Side-chain replacements in a minibinder against elongation factor P hydroxylase

The target is elongation factor P hydroxylase from Cellvibrionales.

Target sequence: MPSLSSAAELATEIEIADRICAVFDRCFSAREGLDTRLCGGHPEPFYRPAGEEYSYHRVEFTLDYPASALHEAAHWCVAGAARRQQPDYGYWYAPDGRTEAQQQLFEQVEVKPQAMEWIFSRACGLRFRVSADNLAQGLGPSDAFKAAIFEQVQTYCRQGLPDRAGKFASALAVEFGRPQPLSERLYQLADLS

Starting binder sequence: SREERRRELLREAEEIAEFFREEAEENGQEADIEIYEDEEGDIEVKVELTDGNGVQIIWIDVN

Co-folded model of the target and the binder:
Amino acid sequence: MPSLSSAAELATEIEIADRICAVFDRCFSAREGLDTRLCGGHPEPFYRPAGEEYSYHRVEFTLDYPASALHEAAHWCVAGAARRQQPDYGYWYAPDGRTEAQQQLFEQVEVKPQAMEWIFSRACGLRFRVSADNLAQGLGPSDAFKAAIFEQVQTYCRQGLPDRAGKFASALAVEFGRPQPLSERLYQLADLS
Amino acid sequence: SREERRRELLREAEEIAEFFREEAEENGQEADIEIYEDEEGDIEVKVELTDGNGVQIIWIDVN
């Protein structure tokens, strides 16, 4: 049986993830094929377009983790219409590890979704951590990748988020009783260490 | 302009497609690559890589 502190932390994470999903669903549940919902309880992430089993689109995230919910929501906010009409596993699988060129492209395409995830995390009062998904032992996200994410957040703060991401970030801040998250002063590069 | 932005994004999409064609050739894979443009101006590259282990689909949003 987990300790009281450990059990309390797990219950808190489940509650936070449930609230994140509720916000997402309120923002993006719409009639006539636009209905998209954020769904936990899965062993791995997956985007499932509406079909025979569900009449709405599903953004499926890992178990009950708030960070996973925000991560998948951010990727969905970046995804265009063609991508949103097809099943999507969300990850670039490289069983022998990515080449250096592949890793550079991976990091390049991850900058915007992870910048969005950081903004969503601030709206929820949660800490954001950069995801590198690097198979090499002992390697975390590169300093260049962290710097790019930070600069992208600054750009979003100055210029605004794309429509879906902006709606979600604003709604998250209201739900969690937090300040507007598009303020440059809320983000420091040192926060990504 | 909007049209200049669109042409720039399509150029970037073709560069990504060429990257994957070259990588697939070096790795003995078959690449089937499609570039999508929607009415909202989103441009996406869908890369389907096939080898002896199966099929992998990778999406890159160019926006």

All structures and changes in binding described here are predicted, and none is measured.

The first candidate carries E44R, in the binder's second strand, and is expected to bind more weakly than the starting design. The glutamate hydrogen-bonds to the target backbone at G80, A82 and R83 and rests against G80 and R83. Arginine instead bonds to the backbone of target V78, while binder Y36, D38 and K46 lose contacts nearby. A positive charge seems poorly suited to a site beside R83. The starting design remains the baseline.

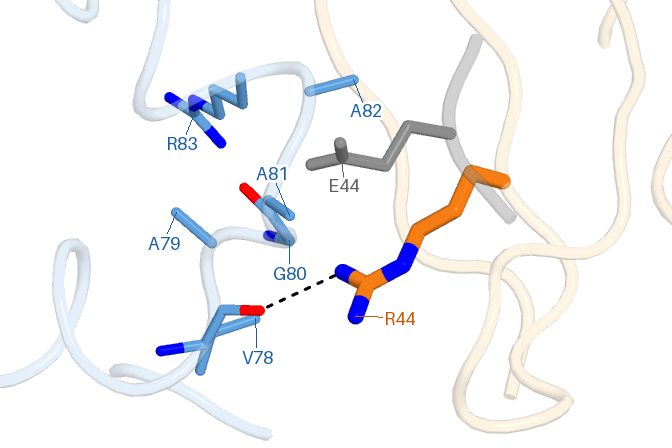
E44R beside target V78 through R83, with the old side chain gray, the new one orange and target residues blue. Each close-up shows one of several predicted models, with close polar atoms joined by dashes; the description keeps to bonds found in a majority of the models.

F20Y, in the binder's helix, probably makes a worse binder. The phenylalanine lies against target W92 and L105, a hydrophobic surface where an added hydroxyl could be hard to accommodate. The tyrosine variant cannot be placed reliably on the target, however, so this explanation is tentative.

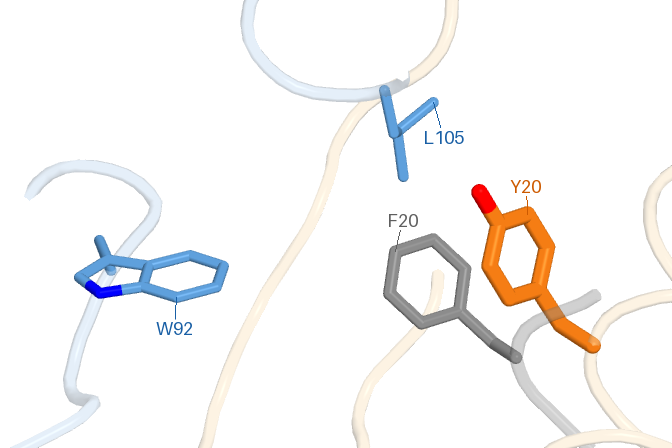
F20Y with target W92 and L105.

With N27A, further along the helix, predicted affinity is maintained. Neither asparagine nor alanine makes a lasting contact with the target, so the amide appears dispensable. Like other neutral replacements, this one is not carried forward.

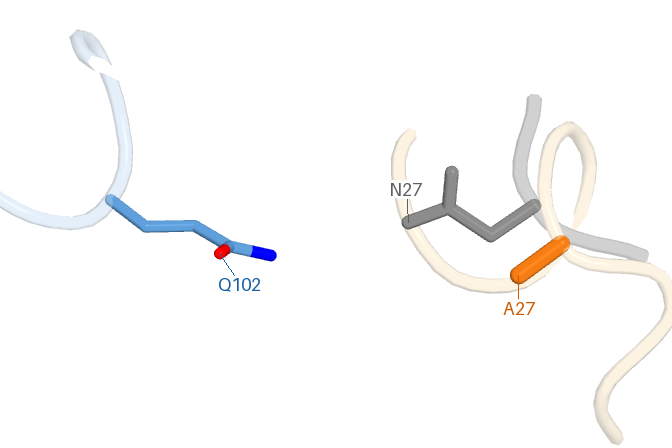
N27A with target Q102.

Once E23Q is introduced into the helix, binding is expected to stay level with the baseline. Glutamate and glutamine both hydrogen-bond to target Q102. Because that partner is an uncharged amide, a polar group of the right reach seems sufficient, with or without a charge.

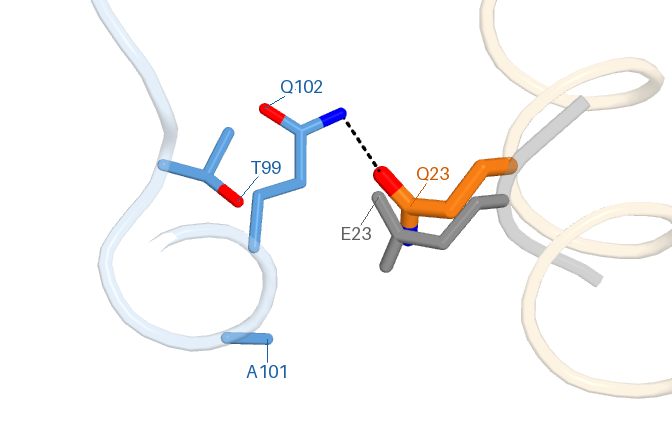
E23Q with target T99, A101 and Q102.

D61S, in the third strand, probably gives a better binder. The aspartate touches target V78 and A79, bonds to the G80 backbone and forms a salt bridge with R83. Serine keeps the V78 contact and hydrogen-bonds to R83. Around it, binder E44 settles against A79 and the backbone of binder V62 bonds to target K112, although E44 loses its bond to A82 and binder K46 its bond to Q86. A smaller side chain may let the strand seat more comfortably, outweighing the lost salt bridge. This candidate becomes the baseline.

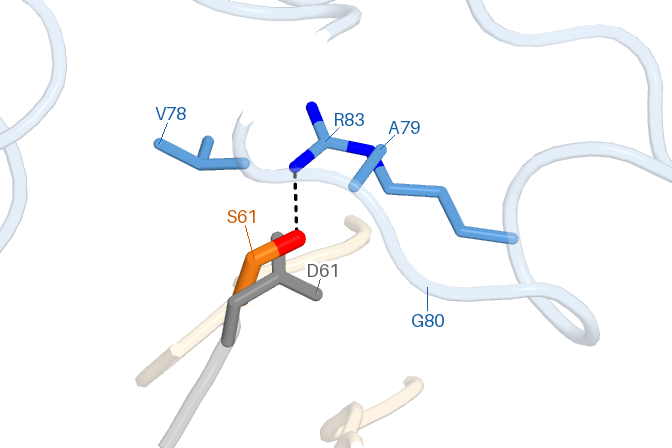
D61S with target V78, A79, G80 and R83.

For W59V, on the same strand, predicted affinity falls sharply. The broad tryptophan ring spans target A82, R83, Q86 and D88, whereas valine reaches only R83, touching it and forming a backbone hydrogen bond. Binder I16 gains contact with target V109, but binder E12, D38 and E44 all lose interactions. The ring appears to be an anchor that a small branched side chain cannot replace.

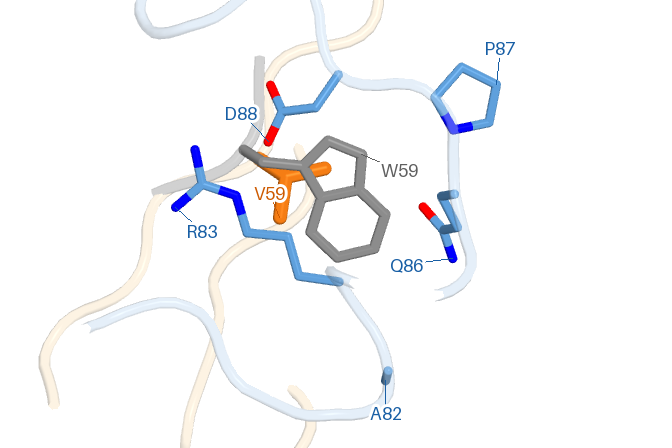
W59V with target A82, R83, Q86, P87 and D88.

With L9M in the helix, binding is expected to decrease. Leucine only grazes target K112, methionine has no persistent contact, and binder E44 slips away from target A79. These small differences do not clearly explain the result.

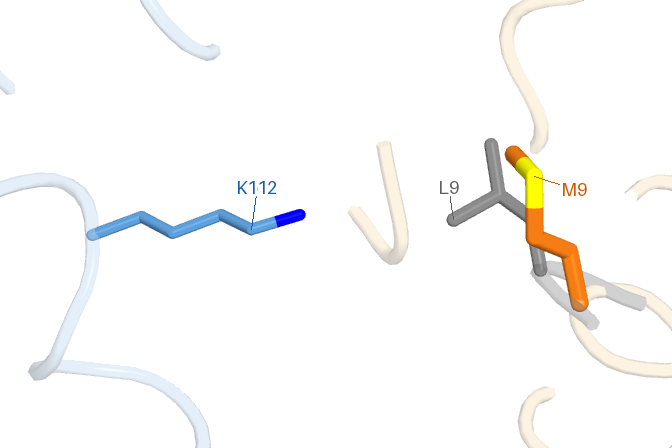
L9M with target K112.

E44R, now tested alongside S61, probably makes a much worse binder. In this baseline the glutamate lies against target A79, G80 and R83 and bonds to the G80 backbone. The arginine variant has no dependable modelled position, so its contacts cannot be read. Its poor showing in both backgrounds is consistent with a site that disfavors a long, positive side chain.

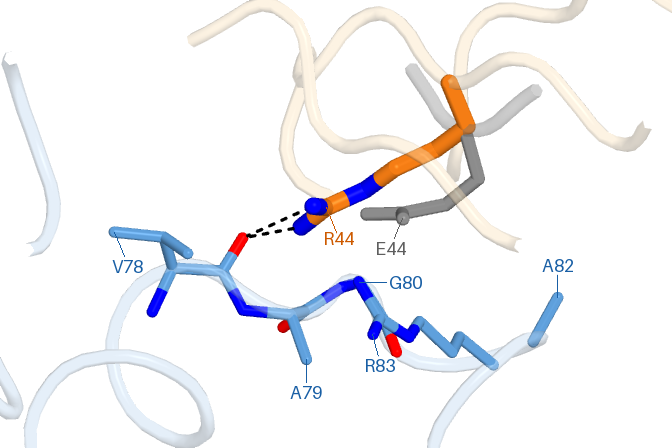
E44R with target V78, A79, G80, A82 and R83.

F20V lowers predicted affinity. Valine only brushes target W92 and L105, against which phenylalanine sits firmly. Binder I16 picks up contact with L105, while binder E12 loses its hydrogen bond to target Q108. Taken with the tyrosine result, this suggests that the site prefers a side chain both large and wholly nonpolar.

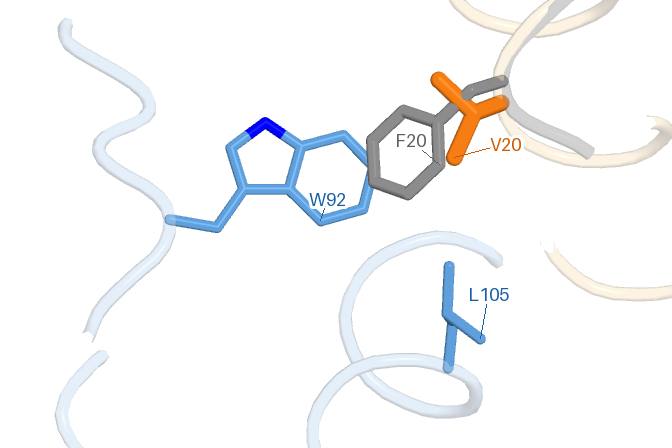
F20V with target W92 and L105.

When the neighboring helix residue is changed by F19I, binding is expected to weaken. Phenylalanine covers target W92, A101, Q102 and L105, and isoleucine retains only L105. Hydrophobic character alone seems insufficient without the ring's reach and flat face.

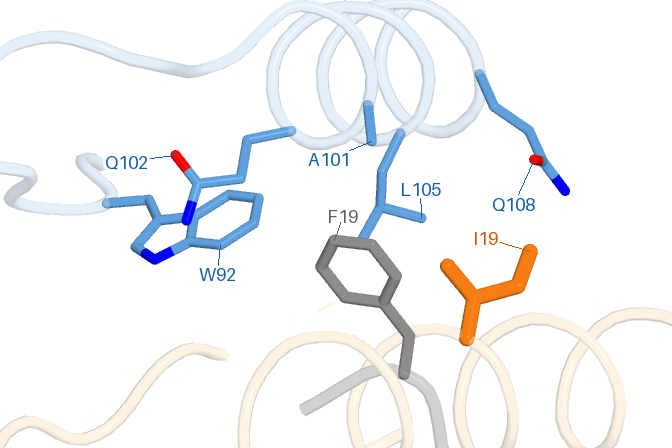
F19I with target W92, A101, Q102, L105 and Q108.

V47A, in the second strand, is probably an improvement in binding. Neither residue holds a contact with the target, but in the variant binder I16 comes to rest against target L105. A smaller side chain might let the helix settle differently against the sheet, though the contacts do not establish this. The baseline now carries D61S+V47A.

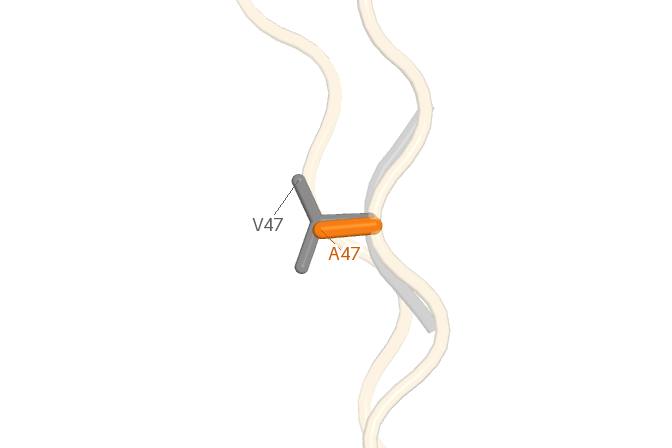
V47A, with no target residue close enough to be drawn.

With I16V in the helix, predicted affinity holds steady. The shorter valine trades isoleucine's contact with target L105 for glancing contacts with L105 and V109, and elsewhere binder D42 gains a salt bridge to target R164. Position 16 seems to tolerate modest trimming, and isoleucine stays.

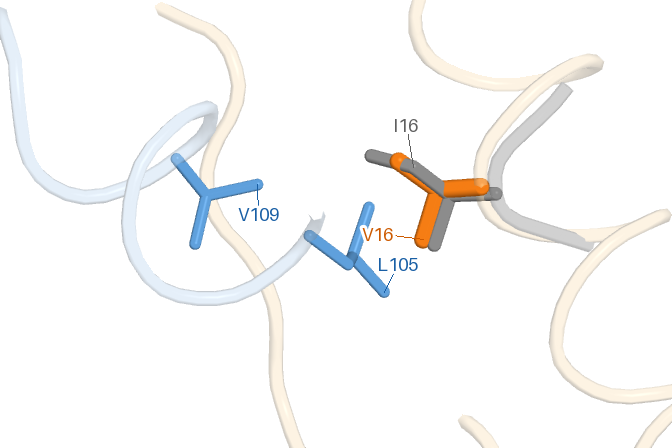
I16V with target L105 and V109.

After E15S, also in the helix, binding is expected to match the baseline. Neither side chain engages the target consistently, which probably explains why the loss of length and charge matters little.

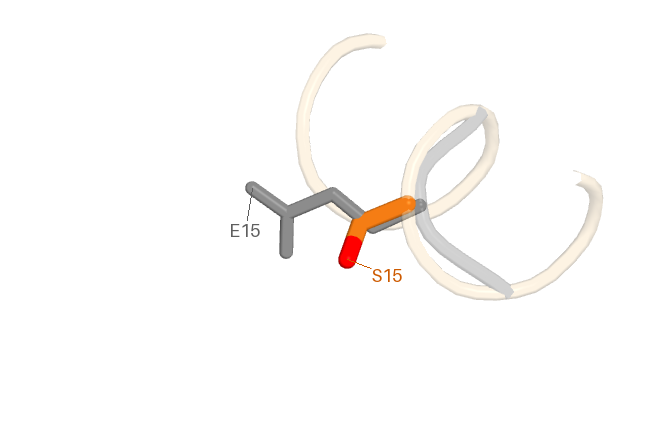
E15S, with no target residue near enough to appear.

E44D probably yields a stronger binder. The shorter aspartate gives up the contact with target A79 but still lies against G80 and R83, and it hydrogen-bonds to the backbone of both, where glutamate bonds only at G80. Binder D42 also forms a salt bridge with target R164. Backbone NH groups are good partners for a carboxylate, and the shorter stem may position it better. The baseline becomes D61S+V47A+E44D.

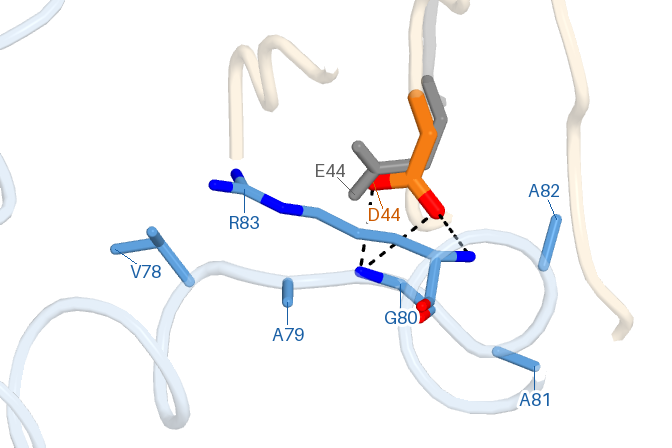
E44D with target V78 through R83.

For D38T, in the first strand, predicted affinity drops steeply. Aspartate touches target A81 and bonds to its backbone, while threonine only rests against G80. Binder E39 takes over the A81 bond and forms salt bridges with target R84 and R164, but binder E12 loses Q108, D42 loses R164 and D44 loses its packing against G80. The aspartate may set the alignment of this region, and the new salt bridges do not compensate for its removal.

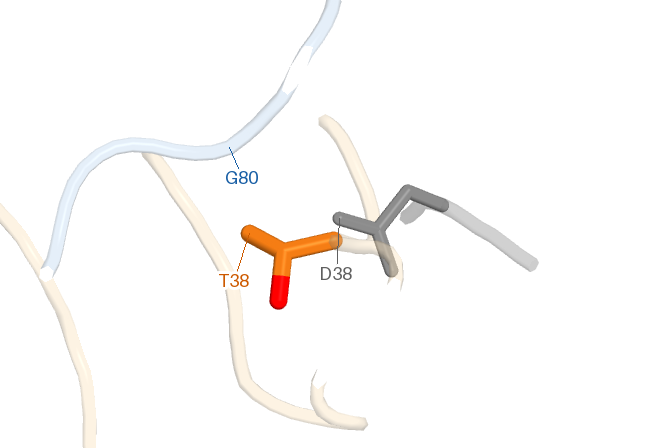
D38T with target G80, the old binder overlaid on the new pose.

With D42L in the second strand, binding is expected to remain about the same. Leucine preserves the contact with target G80 but cannot form the salt bridge to R164. That bridge therefore seems to add little, perhaps because water competes for the charges. Aspartate is retained.

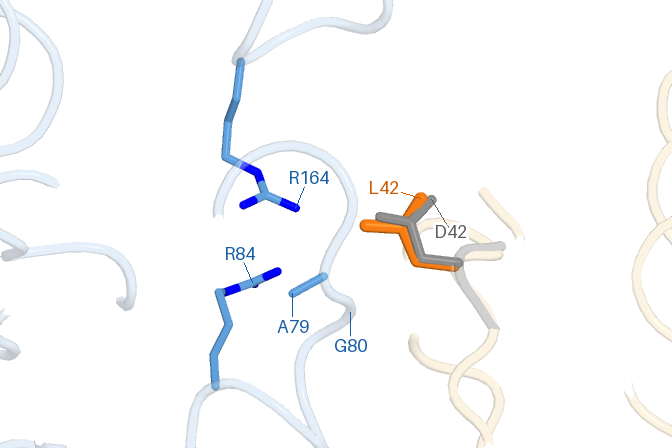
D42L with target A79, G80, R84 and R164.

N63V, at the binder's C-terminus, probably makes a weaker binder. Asparagine hydrogen-bonds to the backbone of target V78, whereas valine lies against V78 and K112 and bonds to K112 through its own backbone. Binder S61 picks up a bond to V78, but binder V62 loses its bond to K112, and D44 loses its packing on G80 and its bond to R83. The added nonpolar contact apparently does not repay the disturbance to these polar interactions.

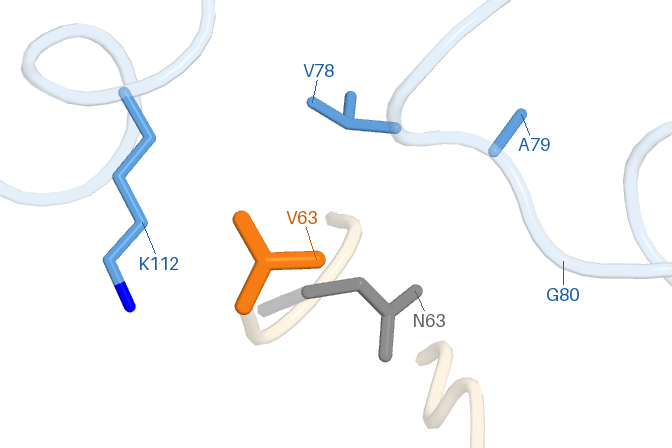
N63V with target V78, A79, G80 and K112.

S61E greatly reduces predicted affinity. Where serine touches target V78 and bonds to R83, glutamate presses against V78, A79 and R83, bonds to H75 and forms a salt bridge with R83. Binder E12, meanwhile, loses its bond to target Q108. The richer local contacts do not account for the decline. Since both acidic residues trail serine here, crowding or the cost of burying a charge is a plausible cause.

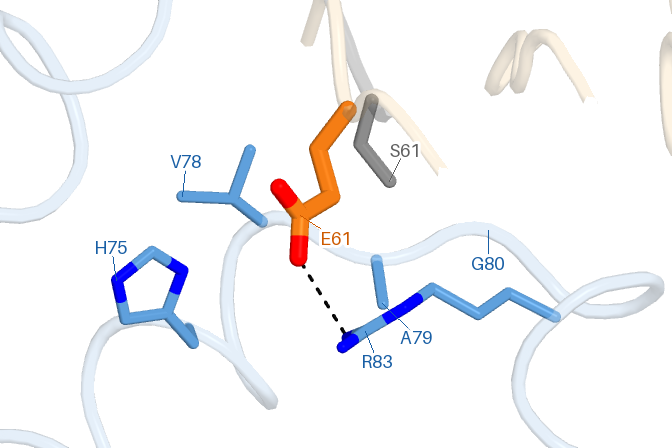
S61E with target H75, V78, A79, G80 and R83.

The best design overall carries D61S+V47A+E44D. It is predicted to bind far better than the starting design, and its interface is modelled with confidence.

Final binder sequence: SREERRRELLREAEEIAEFFREEAEENGQEADIEIYEDEEGDIDVKAELTDGNGVQIIWISVN

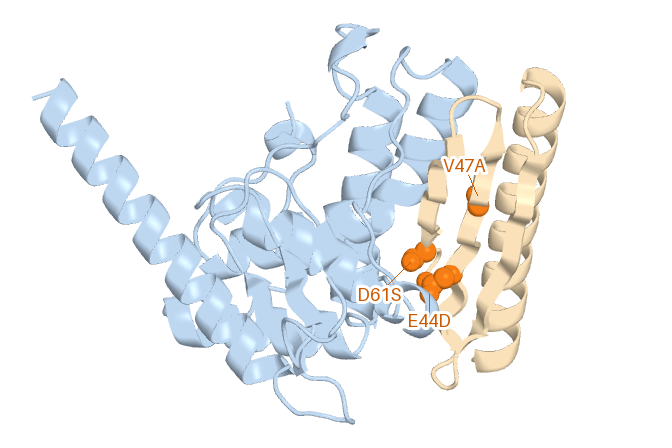
The final complex, with the target pale blue, the binder pale orange and the side chains that differ from the start as orange spheres.

The predictions favor a binder anchored by aromatic side chains. Binder F19 and F20 cover the hydrophobic surface around target W92 and L105, and W59 spans target A82, R83, Q86 and D88. Smaller aliphatic residues are disfavored at all three positions, as is tyrosine at 20.

Along target V78 to R83, the predictions favor short polar side chains: aspartate at binder 38 and 44 and asparagine at 63 to meet the target backbone, and serine at 61 to meet the R83 side chain. Arginine at 44, threonine at 38, valine at 63 and acidic residues at 61 are best avoided, and an extra salt bridge is no guarantee of better predicted binding. Alanine is preferred to valine at binder 47 and leucine to methionine at 9, for reasons the contacts leave open. Binder position 23 bonds to target Q102 as either an acid or an amide, and positions 15, 16, 27 and 42 tolerate the replacements tried.